Scientist: Which surface does the binder cover? The target is a PemK/MazF family toxin from a type II toxin-antitoxin system of Streptosporangiales: MKAFIRKGGVYYVSDRSLTMPPNDQRNLHPRRPVVVLSGDAKNQQLDWDLLYVAPLSTATTLKTEYCVKLAQGTANLPSKCWVRTVCAQPFLKEELGDYLGQLPPQLVALIEDNLFAYLGLVD

The starting design is an 80-residue minibinder: EKQFSKEERLRRFEGLDGGLKRRFEEYVDKAAKNAKTVREASRIFDEIPDKLSKEIRKESGMSYADLLQLFVDLWAERRQ

Predicted structure:
């Protein structure tokens, strides 16, 4: 039985299922972690098939001021990485892979603050 | 994952080796002078060397998220 899909949950997905900027990233991984940003009312609604997720990356070549740094071990992540906040995107629940761990609320809130800043909703 | 309360984070911070505490506070003070938002403060938090962050977390038992929240709380107090 899959664990419940939760806001702040980190899951592996196929790298091919993600929209990422075209660039010099030639090291496509067979899977990539994402963090779920959508709210749990819809995450856990059986007849709703979409999530909102942000990909994580160890690469610094596309890092922006909106990225959120995560230390190794956070949410059981194997290495230091960055949440690529500006790449937040819709994602099908059926494409979500194995659960890795949970981001604490403080980090989720920071991701949200950076996303709102990117969208022009706050400073 | 467990999360410490604000009171517990402060207690663990106050119990740190004085050198670690002083080095961390240098970044808090930089943020108090230069950051007007949590986002700006968090970017200064990111300047903390990974080694220093790891040492503080190991000695205090705080997670990375606890350490970030401690930083933000201290920044908010000192920027006033």

Colleague: It covers a helix near the target's C-terminus, a neighboring strand and nearby loops. Nothing here is measured in a lab: the structures and the effects of substitutions are all computed predictions. Each mutant is compared with the parent, the best design so far.

Scientist: Where does the binder mutant Leu20 to Lys land relative to the parent?

Colleague: Above it in the predictions, so Lys20 is carried forward. Neither residue at this helix 2 position keeps contact with the target, so the interface doesn't explain the gain.

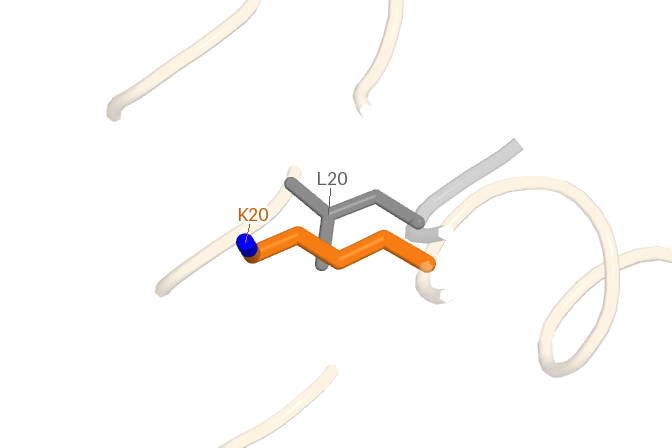
Leu20 to Lys, with the old side chain gray and the new one orange; target residues, blue in close-ups, are too distant to appear here. Throughout, dashed lines are the polar contacts of just the one model drawn; the description keeps to bonds found in a majority of the models.

Scientist: If Arg43 to Tyr goes in, is the complex more or less stable?

Colleague: Much less stable, as modelled. Arg43, in helix 3, rests against the target's Glu65 and hydrogen-bonds to its backbone. Tyrosine does both and adds a bond to the backbone of target Tyr66, but that apparently cannot replace a flexible, positive side chain beside a glutamate.

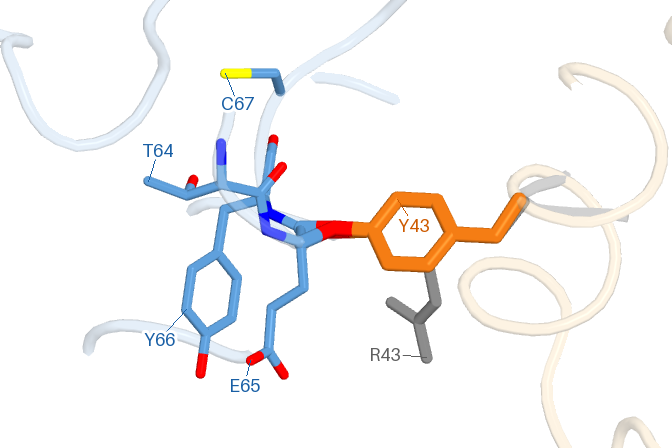
Arg43 to Tyr, with target Thr64, Glu65, Tyr66 and Cys67.

Scientist: Is Ser53 to Asp tolerated without loss of affinity?

Colleague: Yes, and predicted affinity even improves, so Asp53 joins the parent. The serine, in helix 4, has no lasting target contact, and aspartate only grazes the target's Ala71. Negative charge may suit the lysines on this surface, though no contact shows that.

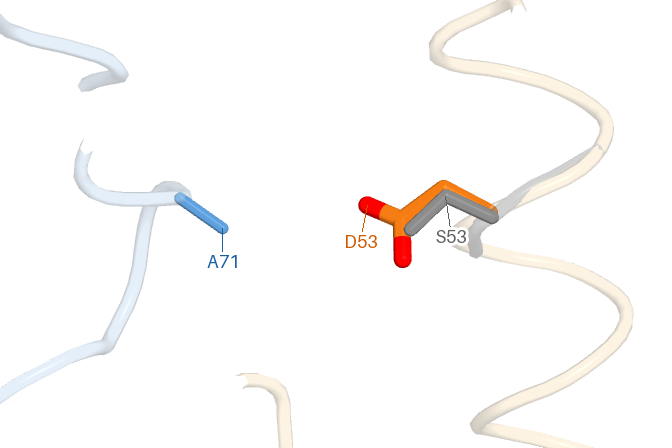
Ser53 to Asp, with target Ala71.

Scientist: Is binding better after Gln3 to Ser?

Colleague: Not better; it's predicted to be about unchanged, and the parent stays. This loop residue trades a hydrogen bond to the target's Gln106 for a glancing touch, so the bond seems to contribute little.

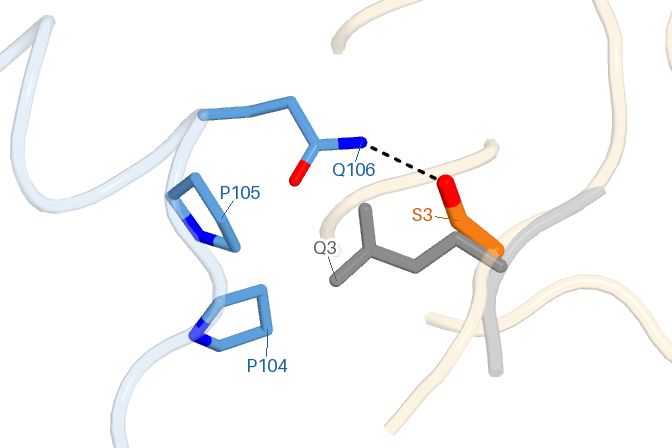
Gln3 to Ser, with target Pro104, Pro105 and Gln106.

Scientist: Is binding preserved in the Tyr64 to Phe mutant?

Colleague: No, predicted binding is reduced. Tyr64, in helix 5, lies against target Lys69, Leu70, Ala71 and Leu107, and hydrogen-bonds to the Lys69 backbone. Phenylalanine, lacking the hydroxyl, loses that bond and the Leu70 contact. Elsewhere, the binder's Arg39 loses its salt bridge to target Asp113.

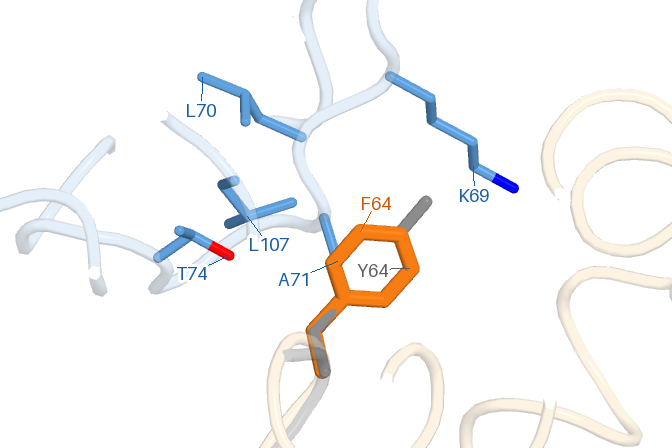
Tyr64 to Phe, with target Lys69, Leu70, Ala71 and Leu107.

Scientist: Does the Arg39 to Leu mutant hold the target more tightly?

Colleague: Seemingly not; its predicted grip loosens drastically. From helix 3, Arg39 lies along target Asp113, Asn114 and Ala117, pairing with the Asp113 charge and hydrogen-bonding to the Asp123 backbone. Leucine can make neither polar interaction, a likely cause, though the mutant can't be placed reliably on the target.

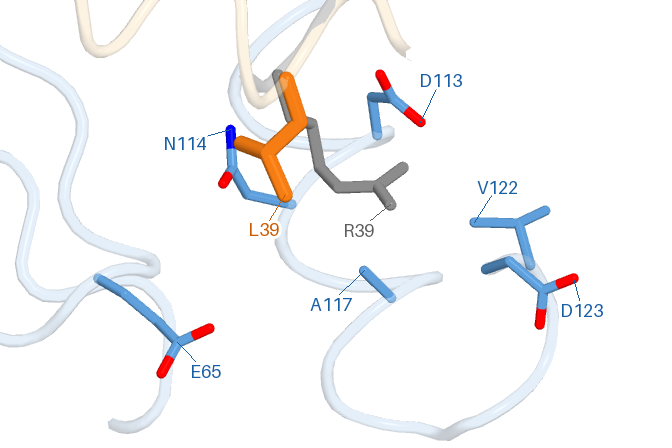
Arg39 to Leu, overlaid on the parent's pose, with target Asp113, Asn114, Ala117 and Asp123.

Scientist: Where does Arg39 to Met with Asp53 to Glu land?

Colleague: Below the parent, by prediction. Methionine touches target Tyr66, Asn114 and Ala117 but gives up the salt bridge and backbone bond. Glu53 skims target Ala71 just as aspartate does. That points toward position 39, although neither substitution is isolated.

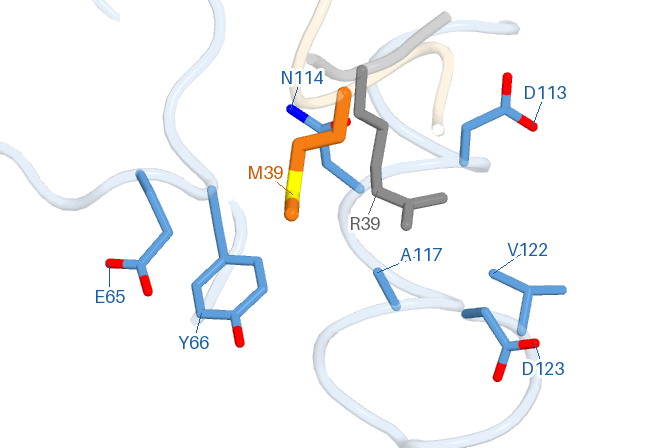
Arg39 to Met, with target Tyr66, Asp113, Asn114, Ala117 and Asp123.

Scientist: Would Ile48 to Ser make the complex more or less stable?

Colleague: Far less stable in the prediction, with no dependable binding arrangement. Ile48, in the loop between helices 3 and 4, only brushes the target's Lys69, too little to explain the loss. Its hydrophobic bulk may support the binder's own fold.

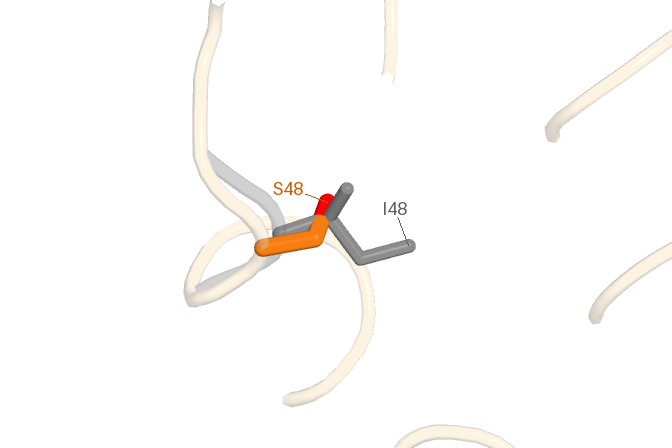
Ile48 to Ser, overlaid on the parent's pose, with no target residue near enough to draw.

Scientist: Are Gln3 to Asn and Tyr64 to Phe tolerated together?

Colleague: No, predicted affinity drops. Asn3 retains the hydrogen bond to target Gln106, and Phe64 this time keeps all the ring's neighbors, including target Leu70. Both Phe64 mutants lack the bond to the target's Lys69 backbone, which suggests the hydroxyl matters.

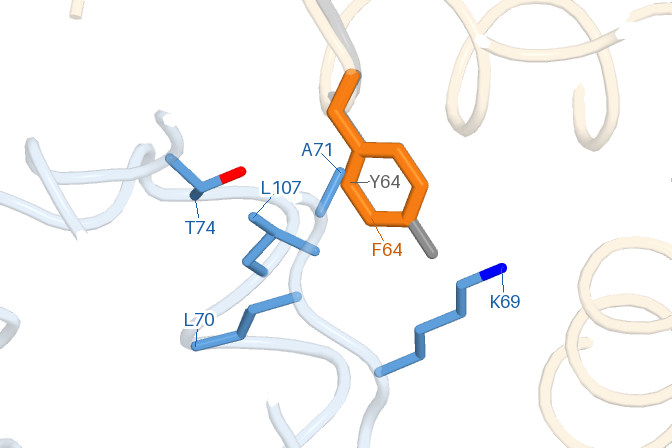
Tyr64 to Phe, with target Lys69, Leu70, Ala71, Thr74 and Leu107.

Scientist: Is binding better after Glu1 to Lys plus Ser42 to Pro?

Colleague: No, it's predicted to be far worse, and the binder's placement becomes uncertain. Glu1, at the terminus, scarcely reaches target Pro104, while Ser42 sits against target Leu110. Proline could distort helix 3, which also carries Arg39 and Arg43, but the charge reversal may contribute too.

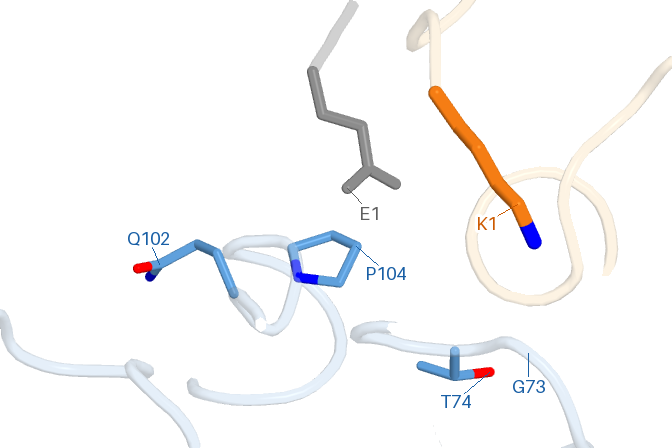
Glu1 to Lys, overlaid on the parent's pose, with target Gly73, Thr74, Gln102 and Pro104.

Scientist: Does Arg43 to His preserve binding?

Colleague: No, computed binding is reduced. Histidine keeps the contact and backbone bond with target Glu65, but not the salt bridge Arg43 makes to it in this parent. The binder's Arg39 also leaves target Asp113 and Asp123 and picks up Tyr66. As with tyrosine, a largely neutral ring seems a poor replacement for arginine.

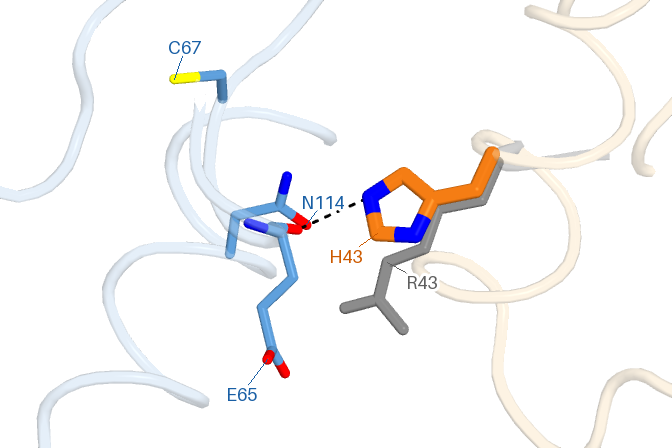
Arg43 to His, with target Glu65, Cys67 and Asn114.

Scientist: Does Arg57 to Tyr with Leu68 to Tyr tighten the hold?

Colleague: Seemingly not; the modelled grip is far looser. Arg57, in helix 4, just grazes target Ala71, and Leu68, in helix 5, lightly touches target Leu107 and Leu110. The mutant has no trustworthy docking, so contacts can't say which tyrosine is at fault, or whether both are.

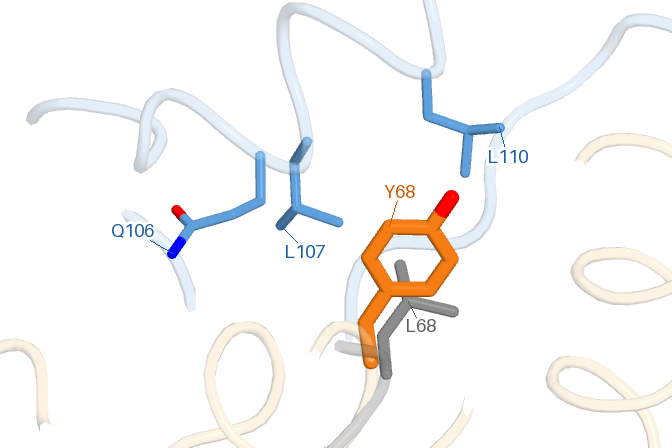
Leu68 to Tyr, with target Gln106, Leu107 and Leu110.

Scientist: Where does Arg39 to Asn land against the parent?

Colleague: Far below it in the predictions, without a settled position on the target. Asparagine is neutral and probably too short to span target Asp113 and Asp123 as arginine does. Polarity alone appears insufficient.

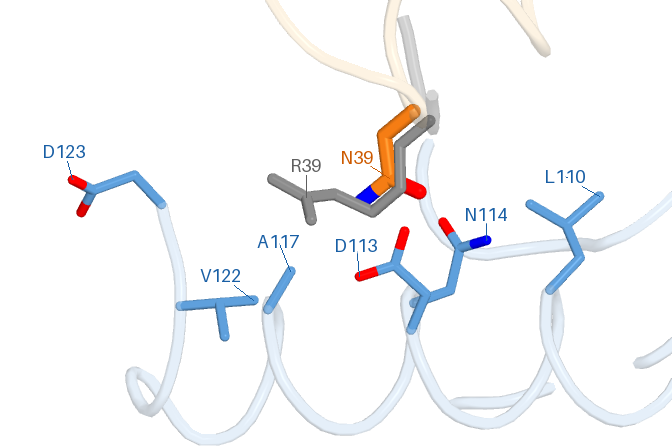
Arg39 to Asn, overlaid on the parent's pose, with target Asp113, Asn114, Ala117 and Asp123.

Scientist: With Asp50 to Gly and Ala65 to Ile, is the complex more or less stable?

Colleague: Much less stable, as computed. Asp50, in helix 4, forms salt bridges with target Lys69 and Lys80, while Ala65, in helix 5, nestles against target Pro104 and Leu107. Glycine removes the charge, and isoleucine may crowd a tight spot. Either could be responsible, and the mutant's own contacts are uncertain.

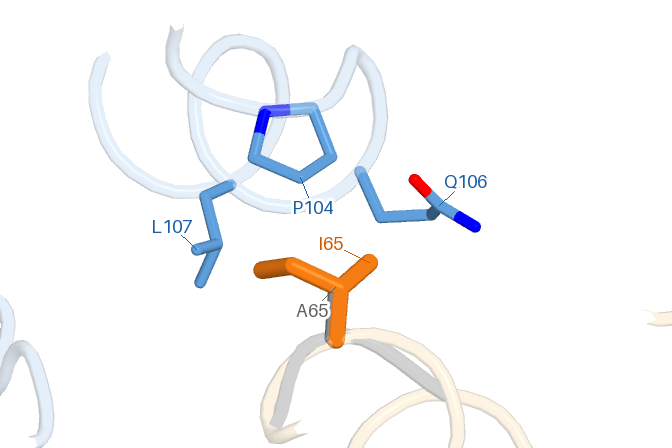
Ala65 to Ile, overlaid on the parent's pose, with target Pro104, Gln106 and Leu107.

Scientist: Is Arg39 to Pro tolerated?

Colleague: No, predicted affinity falls steeply, and no clear binding mode emerges. Proline cannot supply arginine's links to target Asp113 and Asp123, and it may also disturb helix 3.

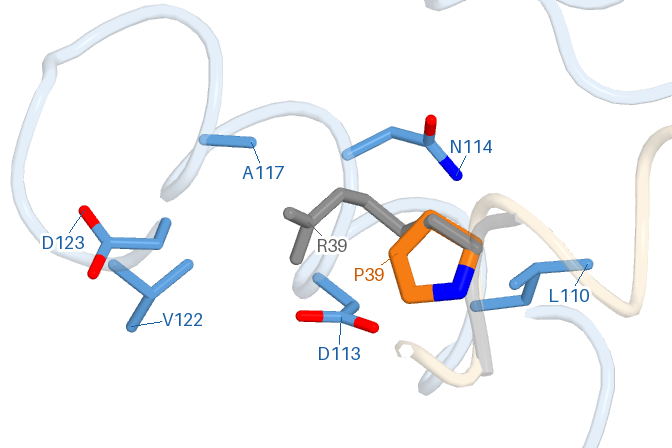
Arg39 to Pro, overlaid on the parent's pose, with target Asp113, Asn114, Ala117 and Asp123.

Scientist: Is binding better after Gln3 to Asp and Phe45 to Tyr?

Colleague: No, it's expected to be far worse, with the docking unresolved. In the parent, Gln3 bonds to target Gln106, while Phe45, in helix 3, makes no regular target contact. A new hydroxyl might upset the binder's core, or the new charge might be unwelcome; the contacts don't decide it.

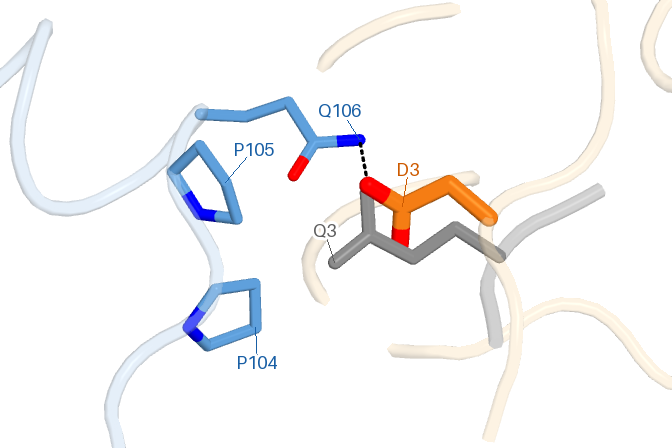
Gln3 to Asp, with target Pro104, Pro105 and Gln106.

Scientist: Is binding preserved with Lys51 to Glu and Leu68 to Phe?

Colleague: Preserved and improved, in the prediction, so both enter the parent. Where leucine only skims target Leu107 and Leu110, Phe68 settles against Leu110, plausibly filling that hydrophobic patch better. Position 51, in helix 4, has no steady partner on the target either way, but its charge reversal could help from a distance, so the credit can't be assigned.

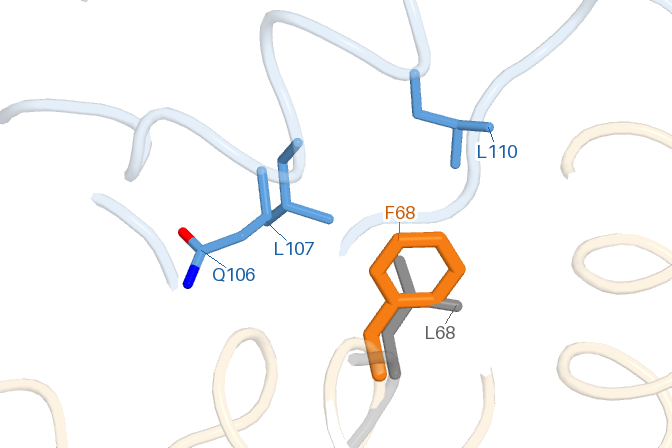
Leu68 to Phe, with target Gln106, Leu107 and Leu110.

Scientist: On this parent, does Gln3 to Ser give a tighter hold?

Colleague: Seemingly not; the predicted grip stays similar, and Gln3 remains. Serine loses the bond to target Gln106 and keeps no other contact, again suggesting that bond is dispensable.

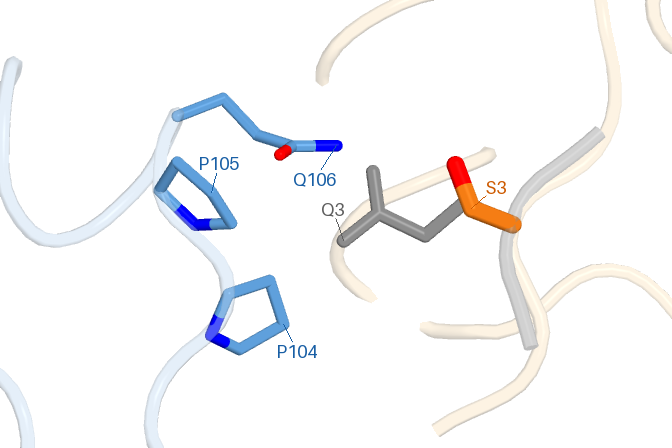
Gln3 to Ser, with target Pro104, Pro105 and Gln106.

Scientist: Which design is best overall?

Colleague: The one combining Leu20 to Lys, Lys51 to Glu, Ser53 to Asp and Leu68 to Phe. It is predicted to be far better than the start, with a confidently modelled interface: EKQFSKEERLRRFEGLDGGKKRRFEEYVDKAAKNAKTVREASRIFDEIPDELDKEIRKESGMSYADLFQLFVDLWAERRQ

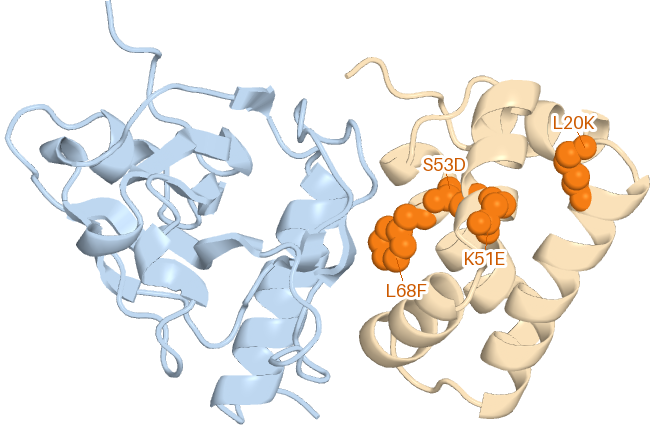
The final complex, with the target pale blue, the binder pale orange and side chains that differ from the start as orange spheres.

Scientist: So what does this target want from a binder?

Colleague: The predictions favor matched charges around a hydrophobic patch. They favor arginine at binder position 39, reaching target Asp113 and the Asp123 backbone, and at 43, beside target Glu65. Tyr64 offers both a ring and a hydroxyl to the target's strand around Lys69.

With less direct evidence, they favor Asp50 between target Lys69 and Lys80, Phe68 and small Ser42 against target Leu110, and small Ala65 against target Pro104 and Leu107. The binder's Asp46 and Gln69 meet target Lys69 and Gln106, respectively, but are never varied. Gains can also come at or beyond the interface's edge, as with Asp53 and Lys20.

They disfavor replacing either arginine with a neutral residue, removing the Tyr64 hydroxyl, or shrinking Ile48 to serine. Proline in helix 3 and tyrosine at 45 or 68 also look risky, though those effects aren't separated from other changes.